# Tuning a minibinder against a short-chain alcohol dehydrogenase

The target is a short-chain alcohol dehydrogenase, and the binder is a 64-residue miniprotein with three helices.

Target sequence, possibly a single domain of the protein: MTSNSPKSLAGRLALVTGATRGIGWAVAKGLAEAGAHVIAVGRTQGALEALDDEIVAATGEHATLVPMDLREADGLDHLGAAIHERWGKLDIVIGAAGLLGPLTPVSHLEPKGWDMILSTNLTANWRLIRAMDPLLRASDAGRAVFFSSSVAKSRPAFWGAYAATKAALEALVDVYADETENTPIRALCVDPGAMRTRMRAGAFPGEAPETVPAPETIVPFIVDLVRPDRQPPKGVARFKDRGQESPSIDA

Starting binder sequence: SFEELIYELLEKFSEEEVVEIMKKFMLEQLEENGIKLDTEEKKQAYKEQAGKNSRMYIAYIKSK

A model of the two together, with the target as the first chain:
């Protein structure tokens, strides 16, 4: 017995952080629907179980659920060891956790707020790279995707810590992409445009859904970026530029 | 851009309404990251600071 055609991510193993809502949830579900086995990481056990229920309904297969606070120093290292023991590799890493924090002048941001934004948006993603790099190297086509924001370049007043962390993340991922260019690993950032879309949805709840896209609209874009048979661009791939023949490269 | 969104909101809503929209969004961001404000005092203090920040931002936007 054979299937008519394999799903585009059949046989792939994907780790998704920030999986308990928003874009991370939609991407975790979409990767599973595309045939990947998903390891879903998030803080809230109930939300992970709800995500798994949807994945089972769509695919007949369970995800692997990992309740974890990404800010804990050893958690990702322990997860990496467990993935190595069970699967020996990792094909796809999605770093989708992110925290806006307060919008305030740089000089007014409290130390706890600063620390929280940095640990969530930057340090956790560095830990993710460090823990998962050996597993991605064991893949025939490793893919690492991290969500950024246009704010990394536009750097508006009052967005100081958030802008700094996203700019730093883009730099970190660019360096990683260069270090891995002679391996099967490809790493990049994605600007989903989600921040404006989500705030607009809250402000204009009566708007037609077509004008305020749901988080799942980015899923085909992400699935395409992580395919083993495609070479994604370096730098920042922007969702607003989807479908262009030459992907955008940020300066 | 976020600035463009705030300009759009200010065309349709009062400043007080825009402040409430921004506060709600900021609170939702904390919840999304699993950050608990485990007392009503902490929750109220966060809301007050979010309101002050939002008003300051709006004043900045309008001064441009």
């Amino acid at each position: 017995m054979t299937s008519n055609s394999p799903k585009s991510l059949a046989g792939r193993l994907a780790l998704v952080t920030g999986a308990t809502r928003g874009i991370g949830w939609a991407v975790a579900k979409g990767l599973a629907e595309a045939g990947a086995h998903v390891i879903a990481v998030g803080r809230t056990q109930g939300a992970l179980e709800a995500l798994d229920d949807e994945i089972v309904a769509a695919t007949g297969e369970h995800a692997t659920l990992v309740p974890m606070d990404l800010r804990e120093a050893d958690g990702l290292d322990h997860l990496g060891a467990a993935i190595h023991e069970r699967w020996g590799k990792l094909d796809i890493v999605i770093g989708a956790a992110g925290l806006l924090g307060p919008l305030t002048p740089v000089s007014h941001l409290e130390p706890k707020g600063w620390d929280m934004i940095l640990s969530t948006n930057l340090t956790a993603n560095w830990r993710l790279i460090r823990a998962m790099d050996p597993l991605l190297r064991a893949s025939d086509a490793g893919r690492a995707v991290f969500f950024s924001s246009s704010v990394a370049k536009s750097r508006p007043a009052f967005w100081g810590a958030y802008a700094a962390t996203k700019a730093a993340l883009e730099a970190l991922v660019d360096v990683y992409a260069d270090e891995t260019e002679n391996t099967p690993i490809r790493a990049l950032c994605v600007d989903p445009g989600a921040m404006r879309t989500r705030m607009r949805a809250g402000a204009f709840p009566g708007e037609a859904p077509e004008t305020v896209p749901a988080p799942e609209t980015i899923v085909p874009f992400i699935v395409d970026l992580v395919r083993p048979d495609r070479q994604p661009p370096k730098g920042v791939a922007r969702f607003k530029d989807r479908g262009q023949e030459s992907p955008s490269i940020d300066a | 851009s976020f600035e463009e969104l705030i300009y759009e909101l200010l065309e349709k809503f009062s400043e007080e309404e825009v402040v409430e929209i921004m506060k709600k969004f900021m609170l939702e961001q904390l919840e999304e990251n699993g950050i608990k404000l485990d007392t009503e005092e902490k929750k109220q203090a966060y809301k007050e600071q979010a309101g002050k920040n939002s008003r300051m931002y709006i004043a900045y936007i309008k001064s441009k």

The site on the target is largely made of loops. It includes the stretch from A97 to P105, the aromatic pair F158 and W159, and the arginines R21 and R43. A helix supplies R198, M199, R200 and A203, with F204 just beyond its end.

The structures and binding effects here are a prediction model's best guesses, and none has been measured. Each mutant is made from the running best, initially the starting binder, and compared with it. Every change is in the binder.

## G34D

With G34D, predicted binding holds steady. The binder's G34 sits in the loop after helix 2, where its backbone hydrogen-bonds to target R43. Aspartate keeps that bond and adds a hydrogen bond to target T20, but the addition brings no clear benefit, so glycine stays.

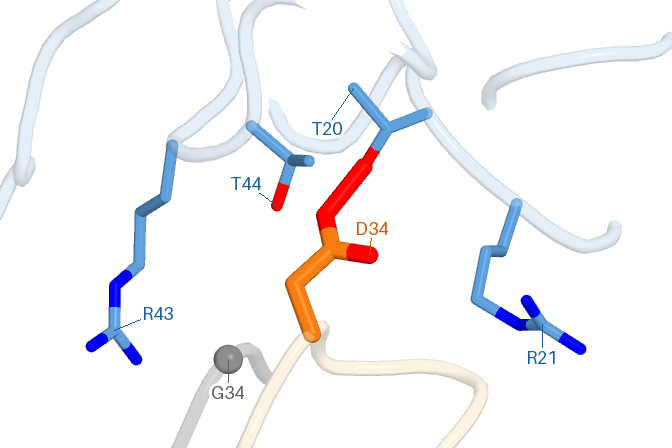
G34D beside target T20, R21, R43 and T44, with the old residue in gray, the new side chain in orange and target residues in blue. In every panel, a dashed line is a polar contact in that particular model; some don't hold up in repeat predictions, and the text doesn't count them.

## E32K

E32K probably makes a worse binder, according to the model. On helix 2, the glutamate rests against target R21 and forms a salt bridge with target R198. The lysine cannot be placed reliably, so its contacts are unknown. Repulsion between its positive charge and those arginines is a plausible reason for the drop.

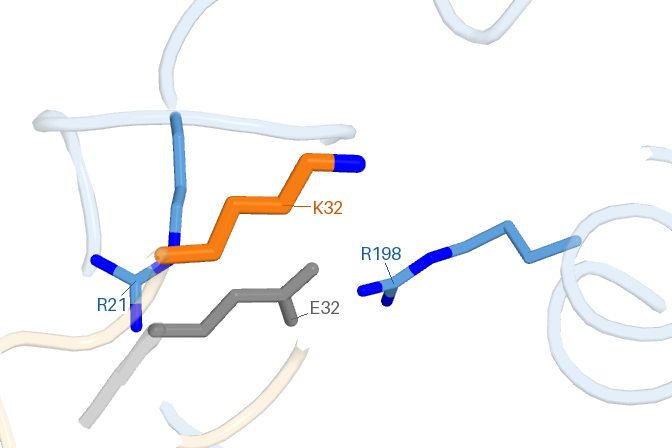
E32K, overlaid on the earlier design's pose, with target R21 and R198.

## L9V

The modelled engagement of L9V is comparable to that of the running best. This helix 1 leucine lies against target A203 and F204, and the shorter valine still reaches both. Either hydrophobic side chain seems adequate, and leucine is retained.

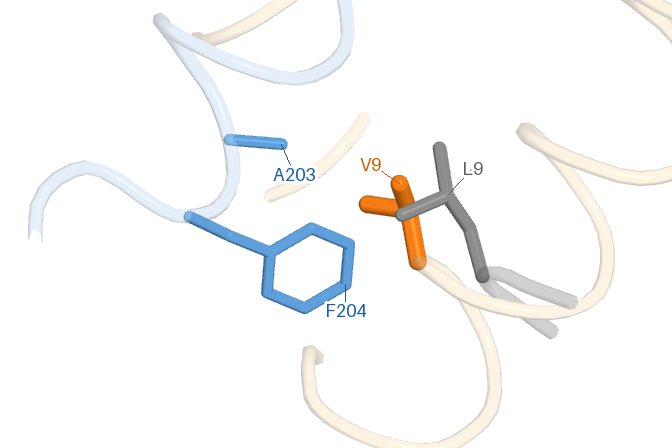
L9V with target A203 and F204.

## F13L

F13L leaves predicted binding unchanged. The binder's F13, in the loop after helix 1, touches target F204, and leucine does too, suggesting that the contact does not need an aromatic ring. Binder K12 also ends up near the like-charged target R200. The change is not carried forward.

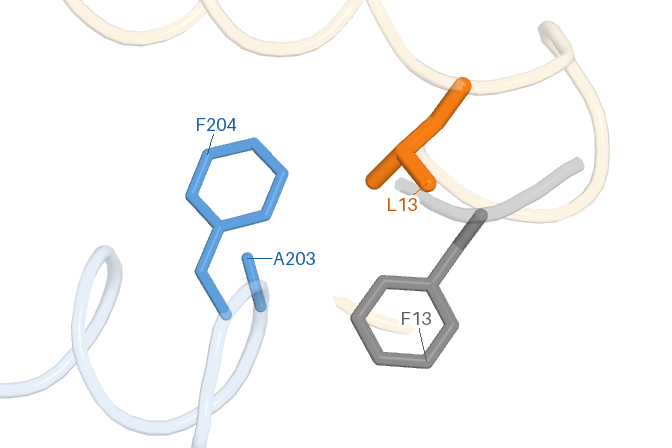
F13L near target A203 and F204.

## N53P

Against the running best, N53P is computed to be equivalent. The asparagine on helix 3 leans on target L103, whereas proline meets target P102 and T104, and binder M26 gains contact with P102. Proline usually strains a helix, which might offset the new packing. Asparagine stays.

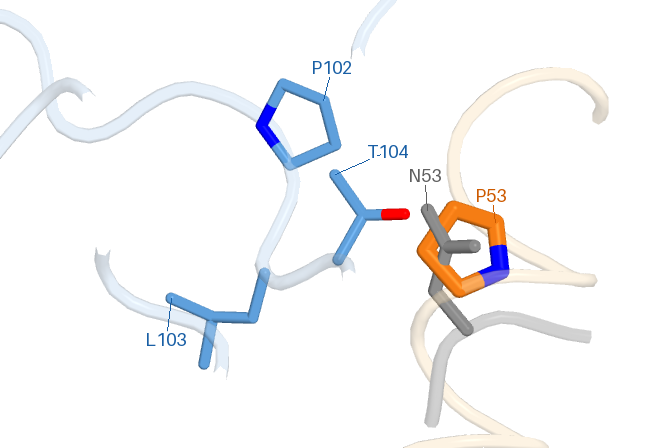
N53P alongside target P102, L103 and T104.

## Q29D

With Q29D, predicted binding rises. The glutamine on helix 2 only grazes target G98, L99, L100, M195 and R198. Aspartate settles against L100 and hydrogen-bonds to the target backbone at L100 and G101.

Loops often leave backbone NH groups free, and a short side chain ending in a carboxylate is a natural partner for them. That likely outweighs the contacts lost between binder L5 and target R196 and between binder F25 and target M195. Q29D becomes the running best.

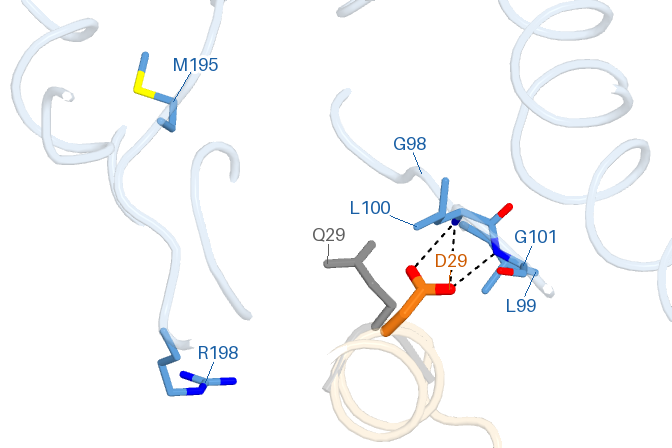
Q29D with target G98 through G101, M195 and R198.

## E32Q

The model rates E32Q as probably a neutral change. Glutamine gives up the salt bridge to target R198 but stays against target R21 and gains a backbone hydrogen bond with it. Elsewhere, binder N53 leaves target L103, and binder E8 nears the like-charged target E207.

Read alongside E32K, this suggests that avoiding a positive charge here matters more than having a negative one. Glutamate is retained.

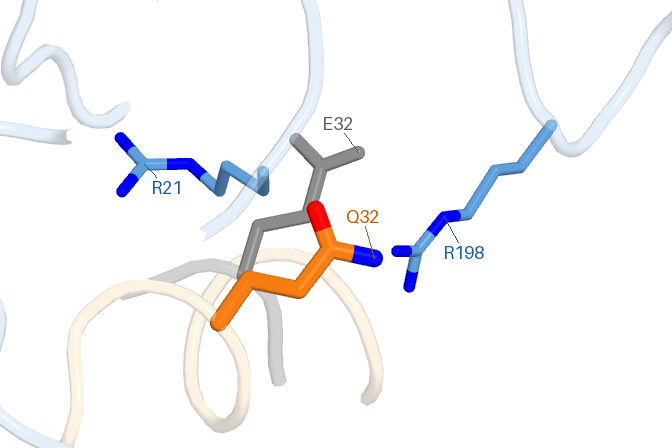
E32Q beside target R21 and R198.

## D29H

D29H reduces modelled engagement relative to the running best. Histidine touches target L100 and M195 but lacks the aspartate's hydrogen bonds to the loop backbone. New contacts from binder L9 to target A203 and from binder E32 to target R21 do not make up the difference. Glutamine and histidine both lack those bonds and both trail aspartate, which points to the bonds as its advantage.

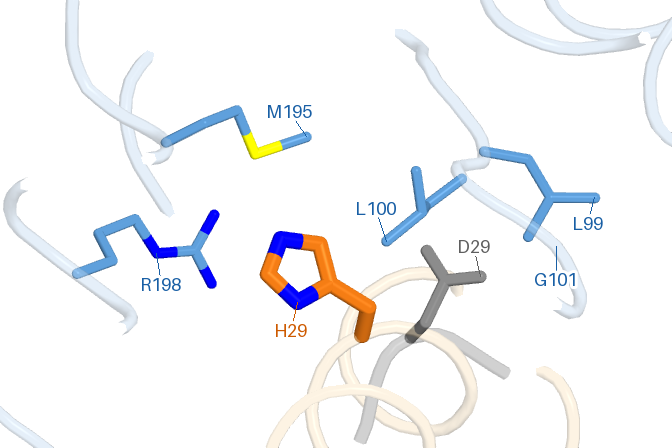
D29H with target L99, L100, G101, M195 and R198.

## E8Q

E8Q makes no clear difference to predicted binding. On helix 1, the glutamate's salt bridge to target R200 becomes a hydrogen bond, while contact with target F204 persists. A neutral polar partner appears to serve this arginine about as well as a charged one. The running best keeps E8.

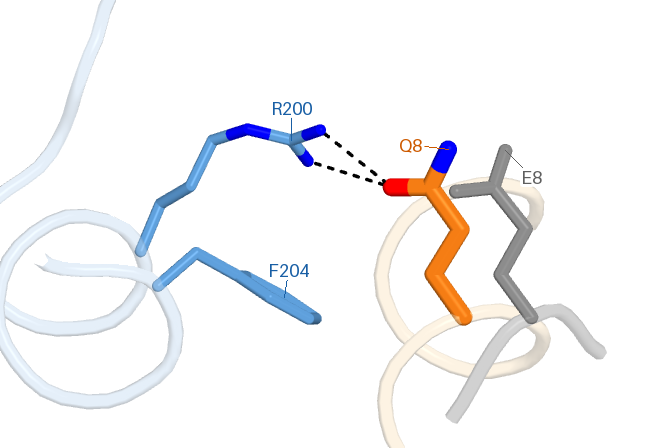
E8Q next to target R200 and F204.

## L5F

Compared with the running best, L5F comes out level in the model. Leucine on helix 1 sits against target M199, R200 and F204, and phenylalanine meets the same residues. There seems to be room for a larger hydrophobic group but no reward for it, so leucine stays.

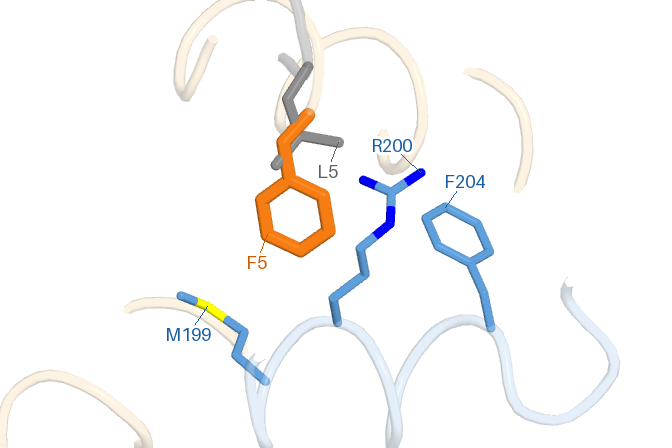
L5F among target M199, R200 and F204.

## M56E

Predicted binding holds steady with M56E. The helix 3 methionine lies against target P105, H108 and F158. Glutamate still touches P105 and F158 and now hydrogen-bonds to H108, while binder M26 and N53 lose contact with target L103. The gains and losses may roughly cancel, and the change is not kept.

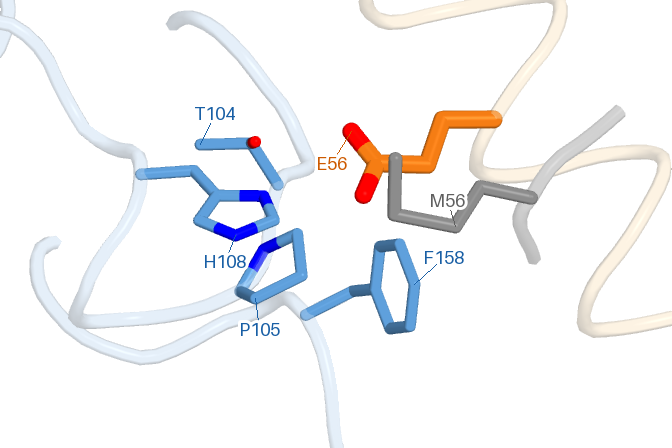
M56E with target T104, P105, H108 and F158.

## M26Y

M26Y is expected to make a far better binder. From helix 2, methionine contacts only target L103. Tyrosine lies along target L100, G101 and P102 and hydrogen-bonds to the backbone of L103. Glycine and proline offer a good surface for a flat ring, so the large gain plausibly comes from broad packing combined with a polar anchor.

The surroundings shift too. Binder N33 reaches target T120 and binder Y46 reaches target P102, while binder E8 nears the like-charged target E207. Binder D29 loses its packing against target L100 and its bond to G101, and binder N53 leaves target L103. The running best is now M26Y+Q29D.

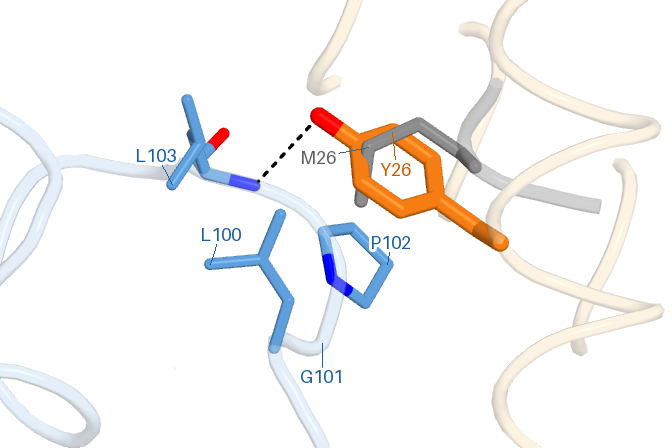
M26Y alongside target L100, G101, P102 and L103.

## Y26Q

Modelled engagement with Y26Q falls far below the running best. Glutamine merely brushes target P102 and L103, losing the tyrosine's packing and its bond to the backbone. Nearby, binder L30 and N33 lose contact with target L99 and T120 respectively, while binder I35 and N53 pick up target L99 and L103. A side chain capable of hydrogen bonding is apparently not enough without the ring's shape and reach.

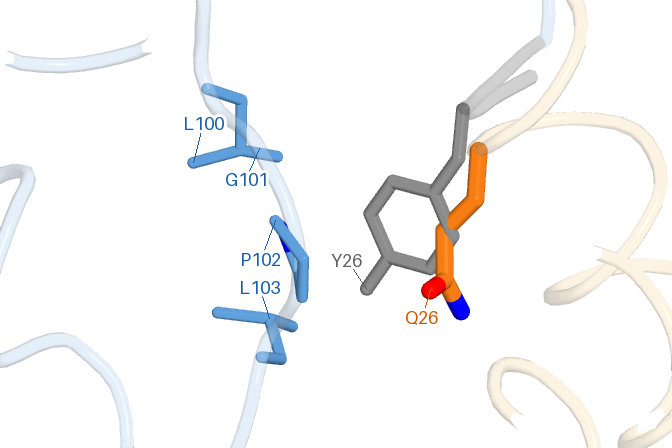
Y26Q with the target loop from L100 to L103.

## L5Q

L5Q weakens predicted binding. In the running best, the leucine rests on target R200 and F204. Glutamine keeps R200 but trades F204 for target T197, hydrogen-bonding to that side chain and to the target backbone at M195 and T197. Binder E8 also loses F204, although binder F2 and I6 gain target L100 and M199 respectively.

Since phenylalanine is tolerated here, hydrophobic cover for F204 may be what counts. New hydrogen bonds can bring little when they merely replace bonds to water.

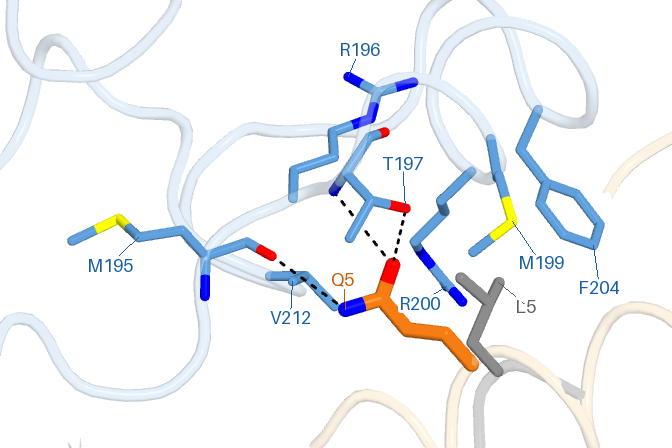
L5Q with target residues including M195, T197, R200 and F204.

## F25L

Against the running best, F25L is computed to be far worse. The helix 2 phenylalanine spans target L100 and M199, whereas leucine reaches only M199. The neighboring binder Y26 loses its contact with L100 and its bond to the target L103 backbone, and binder N33 leaves target T120. The ring seems both to bridge the target's loop and helix and to help seat the tyrosine.

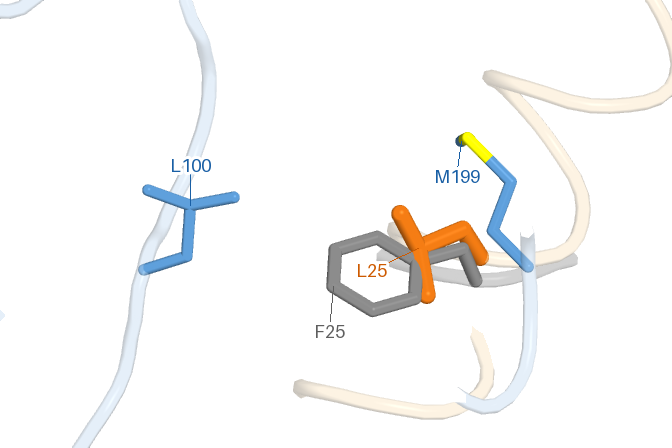
F25L with target L100 and M199.

## Y46F

With Y46F, binding stays about the same in the model. The tyrosine on helix 3 touches target P102, and phenylalanine preserves that contact. The hydroxyl appears dispensable at this position, but removing it gains nothing, so Y46 remains.

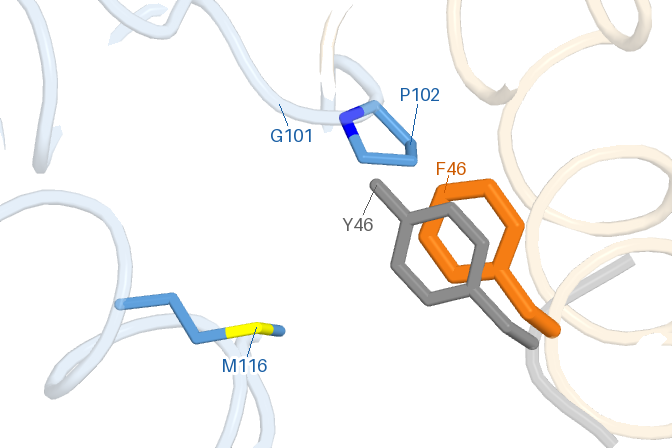
Y46F near target G101, P102 and M116.

## N53S

N53S probably makes a better binder, according to the model. In the running best, this helix 3 asparagine presses against target P102 and T104 and hydrogen-bonds to T104. Serine keeps only the hydrogen bond, so the contacts alone do not explain the gain. Perhaps a side chain smaller than asparagine or proline fits more comfortably beside the loop, though proline was tried in a different background. N53S is carried forward.

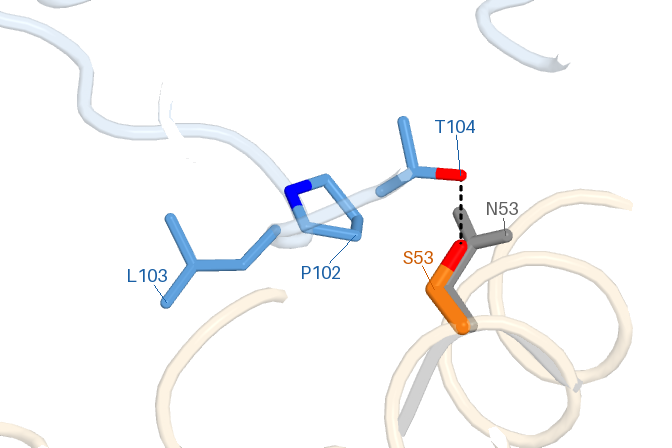
N53S beside target P102, L103 and T104.

## M26Y+Q29D+N53S

The best design of the series combines M26Y+Q29D+N53S. It is predicted to bind far better than the starting binder, and its interface is modelled with confidence.

Final binder sequence: SFEELIYELLEKFSEEEVVEIMKKFYLEDLEENGIKLDTEEKKQAYKEQAGKSSRMYIAYIKSK

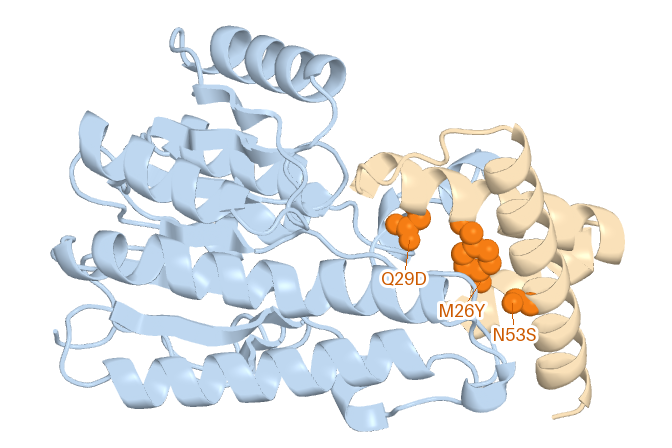
The whole final complex, with the target in pale blue, the binder in pale orange and the side chains of M26Y+Q29D+N53S as orange spheres.

## What this target wants from a binder

The predictions favor a binder whose helix 2 fits closely along the target loop from G98 to L103. Binder position 25 wants phenylalanine to span target L100 and M199. Position 26 wants tyrosine to cover target G101 and P102 and bond to the L103 backbone, and position 29 wants aspartate to engage the backbone at target L100. On helix 3, position 53 does best with a small serine that hydrogen-bonds to target T104.

The surrounding positions look more forgiving. Binder positions 5, 9, 13 and 46 accept the hydrophobic swaps tried, positions 8 and 32 accept glutamine, and positions 34 and 56 accept an acidic side chain. Binder F2, Y57 and Y60 cover the target patch from A157 to W159, though no mutant tests their importance.

The predictions argue against a positive charge at binder position 32, near the target's arginines, and against histidine at 29 or a polar glutamine at 5. Most of all, they favor keeping the aromatic rings at 25 and 26, whose replacement brings the largest predicted losses.